# Substitutions in a minibinder against a DUF3846 protein

The target was a DUF3846 domain-containing protein from Actinomycetes.

Target sequence: MKVIKLSTDGTVEQLTIDDEHKLTGLQQLVGGDVQSIALTEKVDLVMHEEAKFIRGHKANPVAGRLLRHFDIPLLPGDYIAGDTVLVGVDGPDWISVPDSTAGTIEFLGFQITQKDDA

Starting binder: MSEFARRILEIFEELIREFNERARGMDVRTAYYIARPLRRFIHDVAEELADDREFWRELRRIYRKYGSYFSFPPRR

Backbone model:
Amino acid sequence: MKVIKLSTDGTVEQLTIDDEHKLTGLQQLVGGDVQSIALTEKVDLVMHEEAKFIRGHKANPVAGRLLRHFDIPLLPGDYIAGDTVLVGVDGPDWISVPDSTAGTIEFLGFQITQKDDA
Amino acid sequence: MSEFARRILEIFEELIREFNERARGMDVRTAYYIARPLRRFIHDVAEELADDREFWRELRRIYRKYGSYFSFPPRR
């Protein structure tokens, strides 16, 4: 399953996680139990569910910019913290992130690197 | 989508709208943890309706309209 990781240092990486262990793969990328935000009809932003409450987790500028681009509301004083992952959705299922997602990120001025599968 | 599932989504949307109005006066941690029972409720309903594509489409519309506190992915 193809995903895009957005790191707090501003890096954006396209990588692959195991289709048979999707939840575990996402948990490893964000560093804990997951929460998600629906960015579009087809794309979720996955994050650590308590990242904004854990000392040492920084704001995620790329994720924040994407929420502004898609007009996704946050409560006053709220923000996206920690490393996050973009993933595609099909009803209740996580699927590979749509190819158009990379285009949106590049339109916003971010460069996407390909990470060799670790 | 069944009439019951549609009624659940209508109630959920109304509760989220009410929550968002009240949460504007809360700190973020308090708002987040007060929302968890509602998020757990709809997640449990959604797991029972995993094959209902229309339900999931409408649920995602609600999530996008009202923000991050209420989405919770199924484990599939």
């Amino acid at each position: 399953m193809k995903v895009i990781k957005l790191s707090t240092d501003g890096t954006v990486e396209q990588l692959t996680i195991d289709d048979e262990h999707k939840l575990t793969g996402l948990q490893q990328l964000v560093g804990g139990d997951v929460q998600s935000i629906a960015l579009t009809e087809k794309v979720d932003l996955v994050m650590h569910e308590e990242a904004k409450f854990i000392r040492g987790h920084k704001a995620n500028p790329v994720a924040g910019r994407l929420l502004r681009h898609f007009d996704i509301p946050l409560l006053p004083g709220d923000y996206i913290a920690g490393d996050t992952v973009l993933v595609g959705v099909d009803g209740p299922d996580w699927i590979s992130v749509p190819d158009s997602t990379a285009g949106t990120i590049e339109f916003l001025g971010f460069q996407i690197t390909q990470k060799d599968d670790a | 989508m069944s009439e019951f599932a549609r009624r659940i989504l209508e109630i959920f949307e109304e509760l989220i709208r009410e929550f968002n109005e009240r949460a504007r006066g809360m700190d973020v941690r308090t708002a987040y943890y007060i929302a968890r029972p509602l998020r757990r409720f709809i997640h449990d309903v959604a797991e029972e309706l995993a094959d209902d594509r229309e339900f999931w489409r409408e649920l995602r519309r609600i999530y996008r309209k009202y923000g991050s506190y209420f989405s919770f992915p199924p484990r599939r």

Nothing was measured: all structures and effects on binding are computer predictions.

1. A50R replaced a binder loop alanine that grazed target P92. The variant was predicted to bind better and became the baseline. The arginine packed on P92 and formed a salt bridge with target D93, suggesting that its length and charge brought an unused acidic partner within reach.

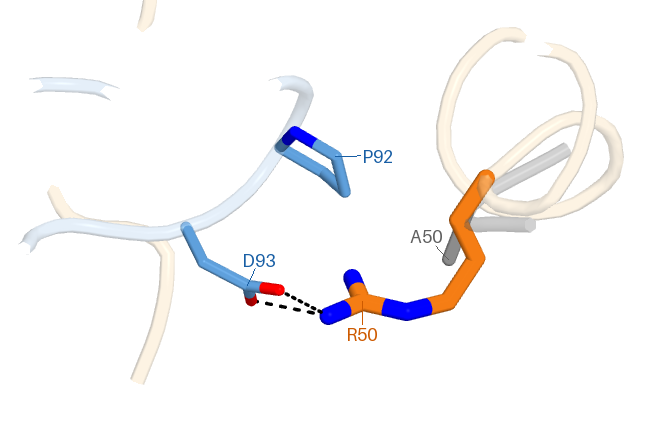
A50R beside target P92 and D93, with the old side chain gray, the new one orange and target residues blue. Each close-up shows one of several predicted models, with close polar atoms joined by dashes; the text counts only contacts that most of the models share.

2. P74R replaced a proline in the binder's terminal loop that rested on target W94. Here the prediction was weaker binding, and the baseline stood. The arginine touched target L23 and W94, but perhaps suited these hydrophobic neighbors less well than the rigid, nonpolar proline.

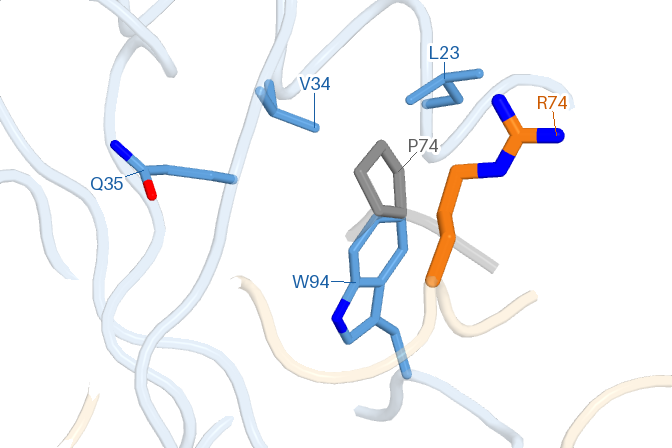
P74R with target L23, V34, Q35 and W94.

3. R29V, R60L, R64L and P73L were combined. In helix 2, R29 lay against target F53. In helix 3, R60 hydrogen-bonded to the backbone of target T40, E41 and V43 and paired with D44, while R64 packed on A38 and T40. Binder P73 skimmed target V34 to S36. The result was a far looser predicted binder and was discarded. V29 kept F53 and L64 spread along target A38 to E41, but L60 merely touched E41. Losing the polar network probably mattered, although no substitution was isolated.

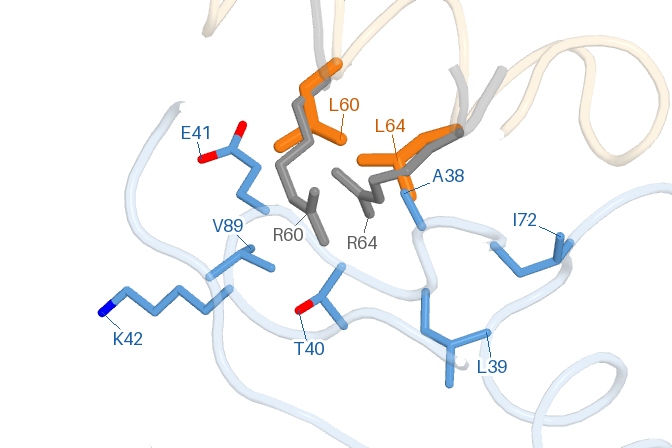
R64L and R60L with target A38 to K42, I72 and V89.

4. F72Y altered a binder loop residue that made a backbone hydrogen bond with target S36. The variant bound better in the model and became the baseline. The tyrosine only brushed S36, while binder R57 and R64 gained contacts with target E41 and L39 and some others lapsed. The contacts did not clearly explain the gain.

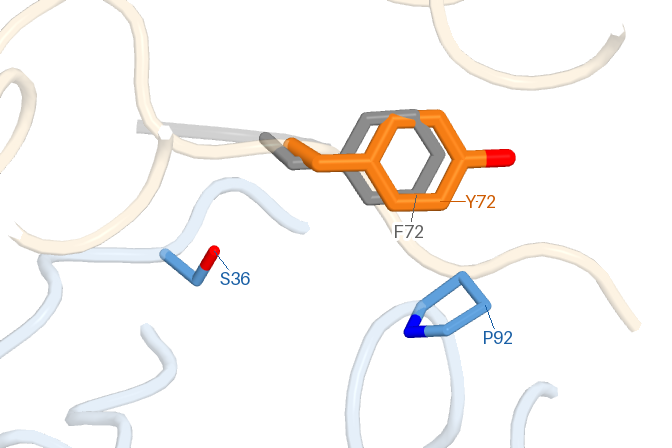
F72Y with target S36 and P92.

5. W56Q removed a helix 3 tryptophan that covered target G91 and P92. Predicted binding weakened, so the tryptophan stayed. Glutamine found no lasting contact, and was probably too small and polar to replace a broad ring against this loop.

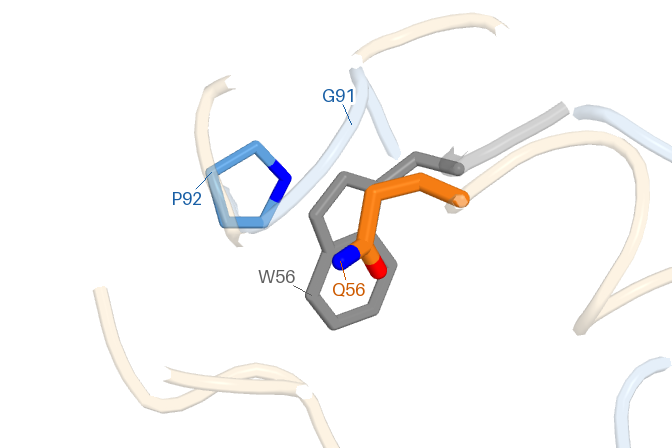
W56Q with target G91 and P92.

6. R60E reversed the charge of the binder arginine that engaged target D44, V89 and the backbone of T40, E41 and V43. The computed outcome was a far looser binder, which was dropped. No reliable binding arrangement emerged. Glutamate cannot donate the arginine's hydrogen bonds and would probably be repelled by D44.

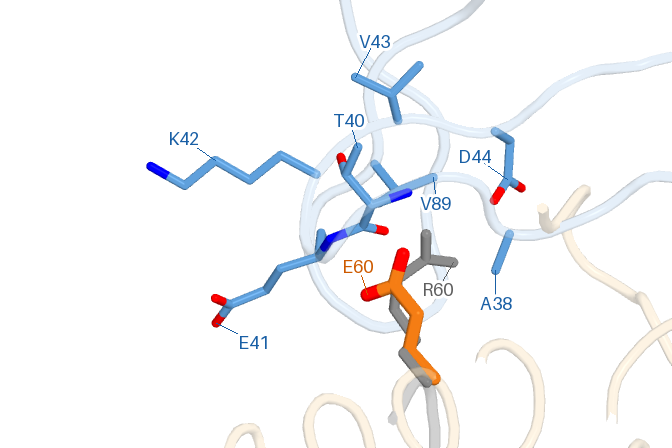
R60E, laid onto the earlier design's pose, with target A38, T40 to D44 and V89.

7. Y32N replaced a helix 2 tyrosine that packed on target Q35, K52 and F53 and hydrogen-bonded to K52. The variant was predicted to bind worse and was set aside. Asparagine scarcely reached target K52, F53 and D78, suggesting that polarity was insufficient without the ring's length and surface.

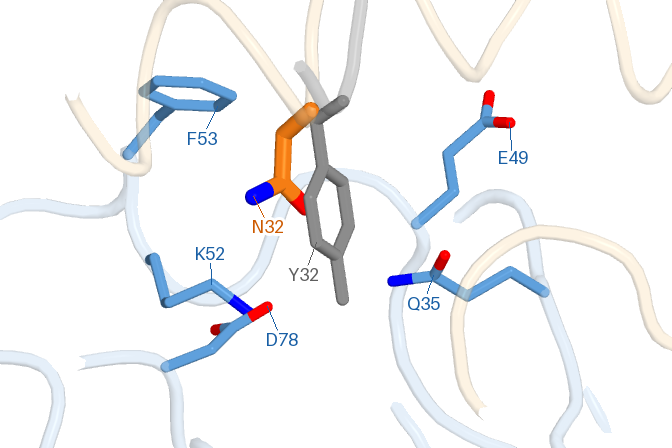
Y32N with target Q35, E49, K52, F53 and D78.

8. A5K changed a helix 1 alanine with no persistent target contact. In this case predicted binding was about the same, and the baseline was kept. The lysine also stayed clear of the target, which probably explained the tolerance despite a few contact shifts elsewhere.

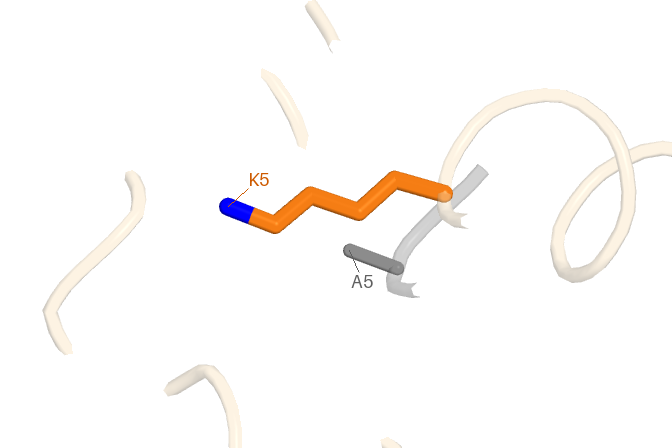
A5K, with no target residue close enough to be drawn.

9. W56L, Y69F, S71L and R75V came together. W56 covered target G91 and P92. In the binder's terminal loop, Y69 packed on target L75 and hydrogen-bonded to D78, S71 bonded to the backbone of target S36, and R75 grazed P92. This made a much looser predicted binder, which was not retained. L56 kept its partners and V75 met target W94, but F69 and L71 lost steady contact. Removing their hydroxyls may have released the loop, though the individual effects were unresolved.

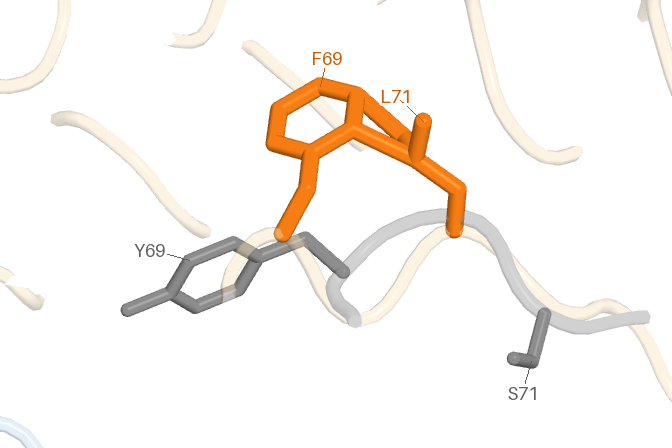
S71L and Y69F, with the old binder laid onto the new pose and no target residue close enough to be drawn.

10. R29T shortened the helix 2 side chain lying against target F53. The variant bound worse in the model, and arginine was retained. Threonine still touched F53, while binder Y33 lost target E50. A long side chain may have covered the ring better, or the β-branched threonine may have suited the helix poorly.

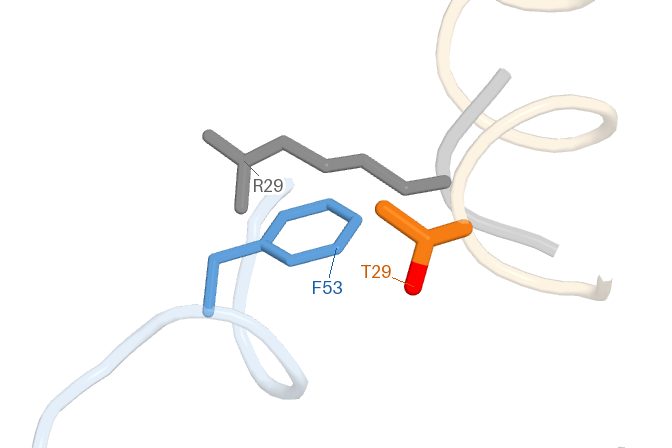
R29T with target F53.

11. A31Y, R39T, R50W and R60N were introduced jointly. In helix 2, A31 brushed target L75 and R39 paired with E49; R50 paired with target D93, and R60 held D44 and the nearby backbone. Predicted binding fell sharply, and the baseline stood. The model could not place the binder with confidence. Removing arginines from acidic partners was a plausible cause, but no single substitution could be blamed.

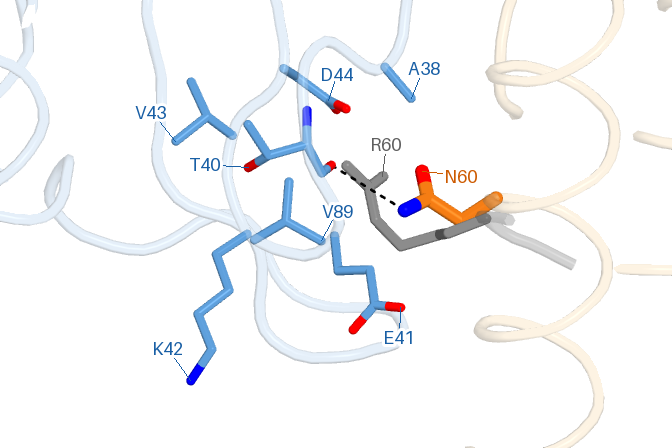
R60N with target A38, T40 to D44 and V89.

12. R60K, R64A, S71D and R75K formed the next variant. Binder R60 occupied its site by target D44, R64 packed on target A38 to T40 and I72, S71 bonded to S36, and R75 lay just within reach of P92. The product was a far looser binder by prediction and was abandoned. Its placement was again uncertain. Lysine preserved the charge at position 60 but may have lacked arginine's spread of hydrogen-bond donors; the accompanying changes left this unproven.

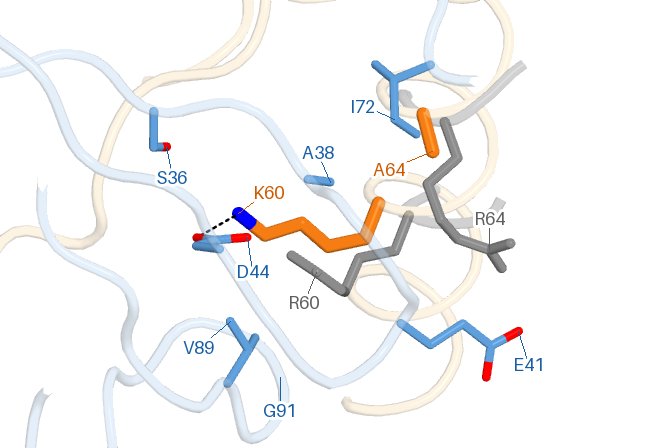
R60K and R64A with target S36, A38, E41, D44, I72, V89 and G91.

13. V28L, R64I, S71T and P73K were applied together. V28 in helix 2 touched target D78, R64 lay along target A38 to T40 and I72, S71 bonded to S36, and binder P73 skimmed V34. The variant was predicted to bind better and became the baseline. L28 added target L75, and I64 packed on A38, T40 and E41. T71 lay along target S36 to A38, hydrogen-bonding to the A38 backbone, while K73 packed on V34 and W94. Fuller coverage of this strand and its neighbors may have outweighed losses such as the salt bridge from binder R39 to target E49. The gain belonged to the set as a whole.

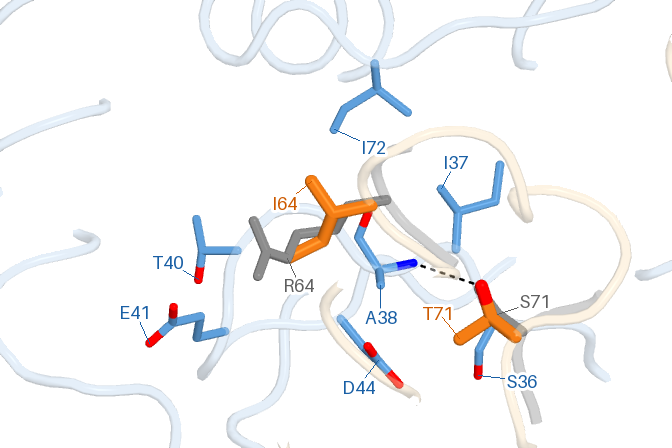
R64I and S71T with target S36 to A38, T40, E41, D44 and I72.

14. A23S, R29F, S68D and K73A were combined. A23 in helix 1 touched target L75, and R29 touched F53. Binder S68 packed on target I37 and bonded to the backbone of target P73, while K73 met V34 and W94. Here modelled binding was far weaker, and the baseline was kept. S23 and F29 retained their partners, but D68 lost the hydrogen bond and A73 lost V34. A charge beside the hydrophobic I37 may have contributed, though it was not tested alone.

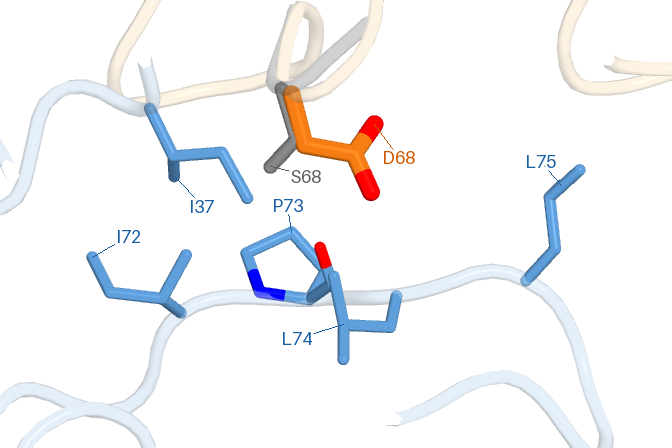
S68D with target I37 and I72 to L75.

15. Y63G removed a helix 3 side chain that only grazed target A38. The resulting binder was predicted to be far looser and was discarded. Glycine made no steady contact, binder S68 lost its bond to target P73, and T71 stopped packing on A38. The tyrosine may have braced the terminal loop, and glycine may also have destabilized the helix.

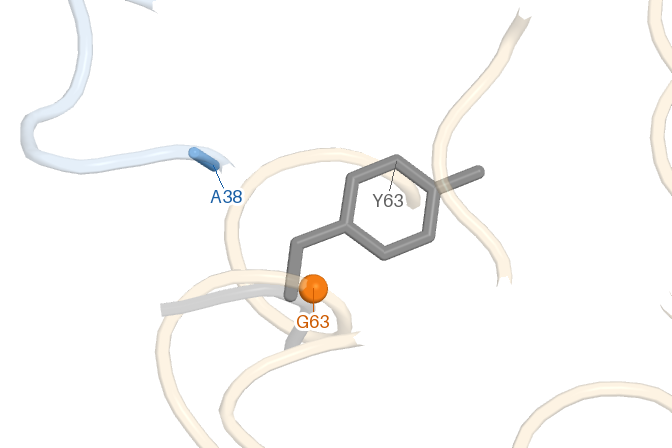
Y63G with target A38.

16. F19L changed a helix 1 residue in marginal contact with target L75. The variant bound worse in the model and was not kept. Leucine lost that contact, binder Y32 lost target D78, and S68 lost its backbone hydrogen bond. The phenylalanine probably helped position other interface residues.

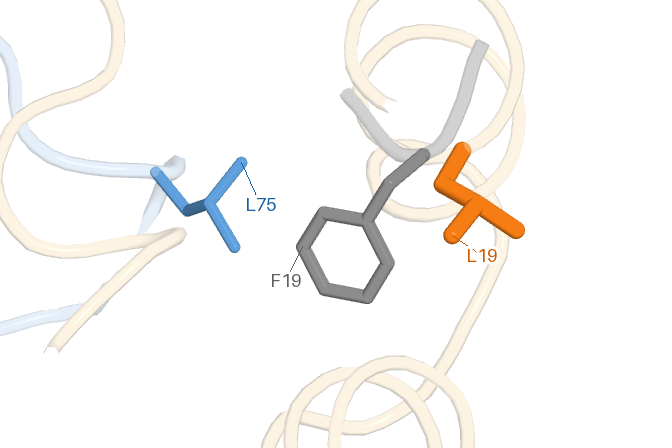
F19L with target L75.

The best design was variant 13, carrying V28L, A50R, R64I, S71T, F72Y and P73K. It was predicted to bind far better than the starting binder, with a confidently modelled interface.

Final binder: MSEFARRILEIFEELIREFNERARGMDLRTAYYIARPLRRFIHDVAEELRDDREFWRELRRIYIKYGSYFTYKPRR

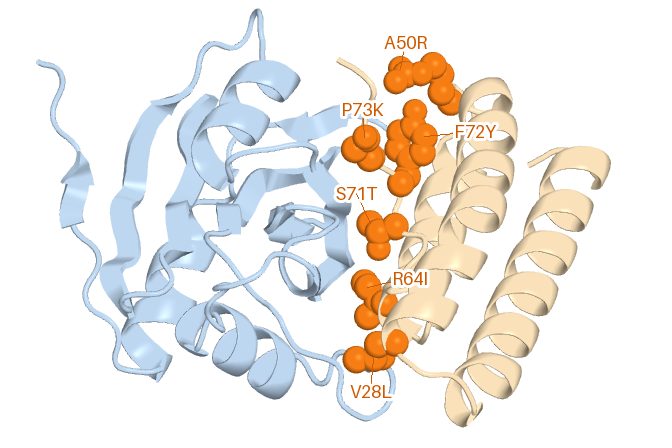
The final complex, with the target pale blue, the binder pale orange and side chains differing from the start as orange spheres.

The predictions favored arginine at binder position 60, facing target D44 and the adjacent backbone, and at position 50, reaching D93. They preferred a broad ring at 56 over target G91 and P92, tyrosine at 32 and arginine at 29 around F53, and proline at 74 against W94. Y72 was favored for unclear reasons. L28, I64, T71 and K73 were supported as a group, and the hydrogen-bonding hydroxyls of S68 and Y69 only indirectly. The predictions argued against replacing R60, especially with an acid, and against shrinking the interface aromatics or the binder's F19 and Y63, which appeared to support the interface while hardly touching the target.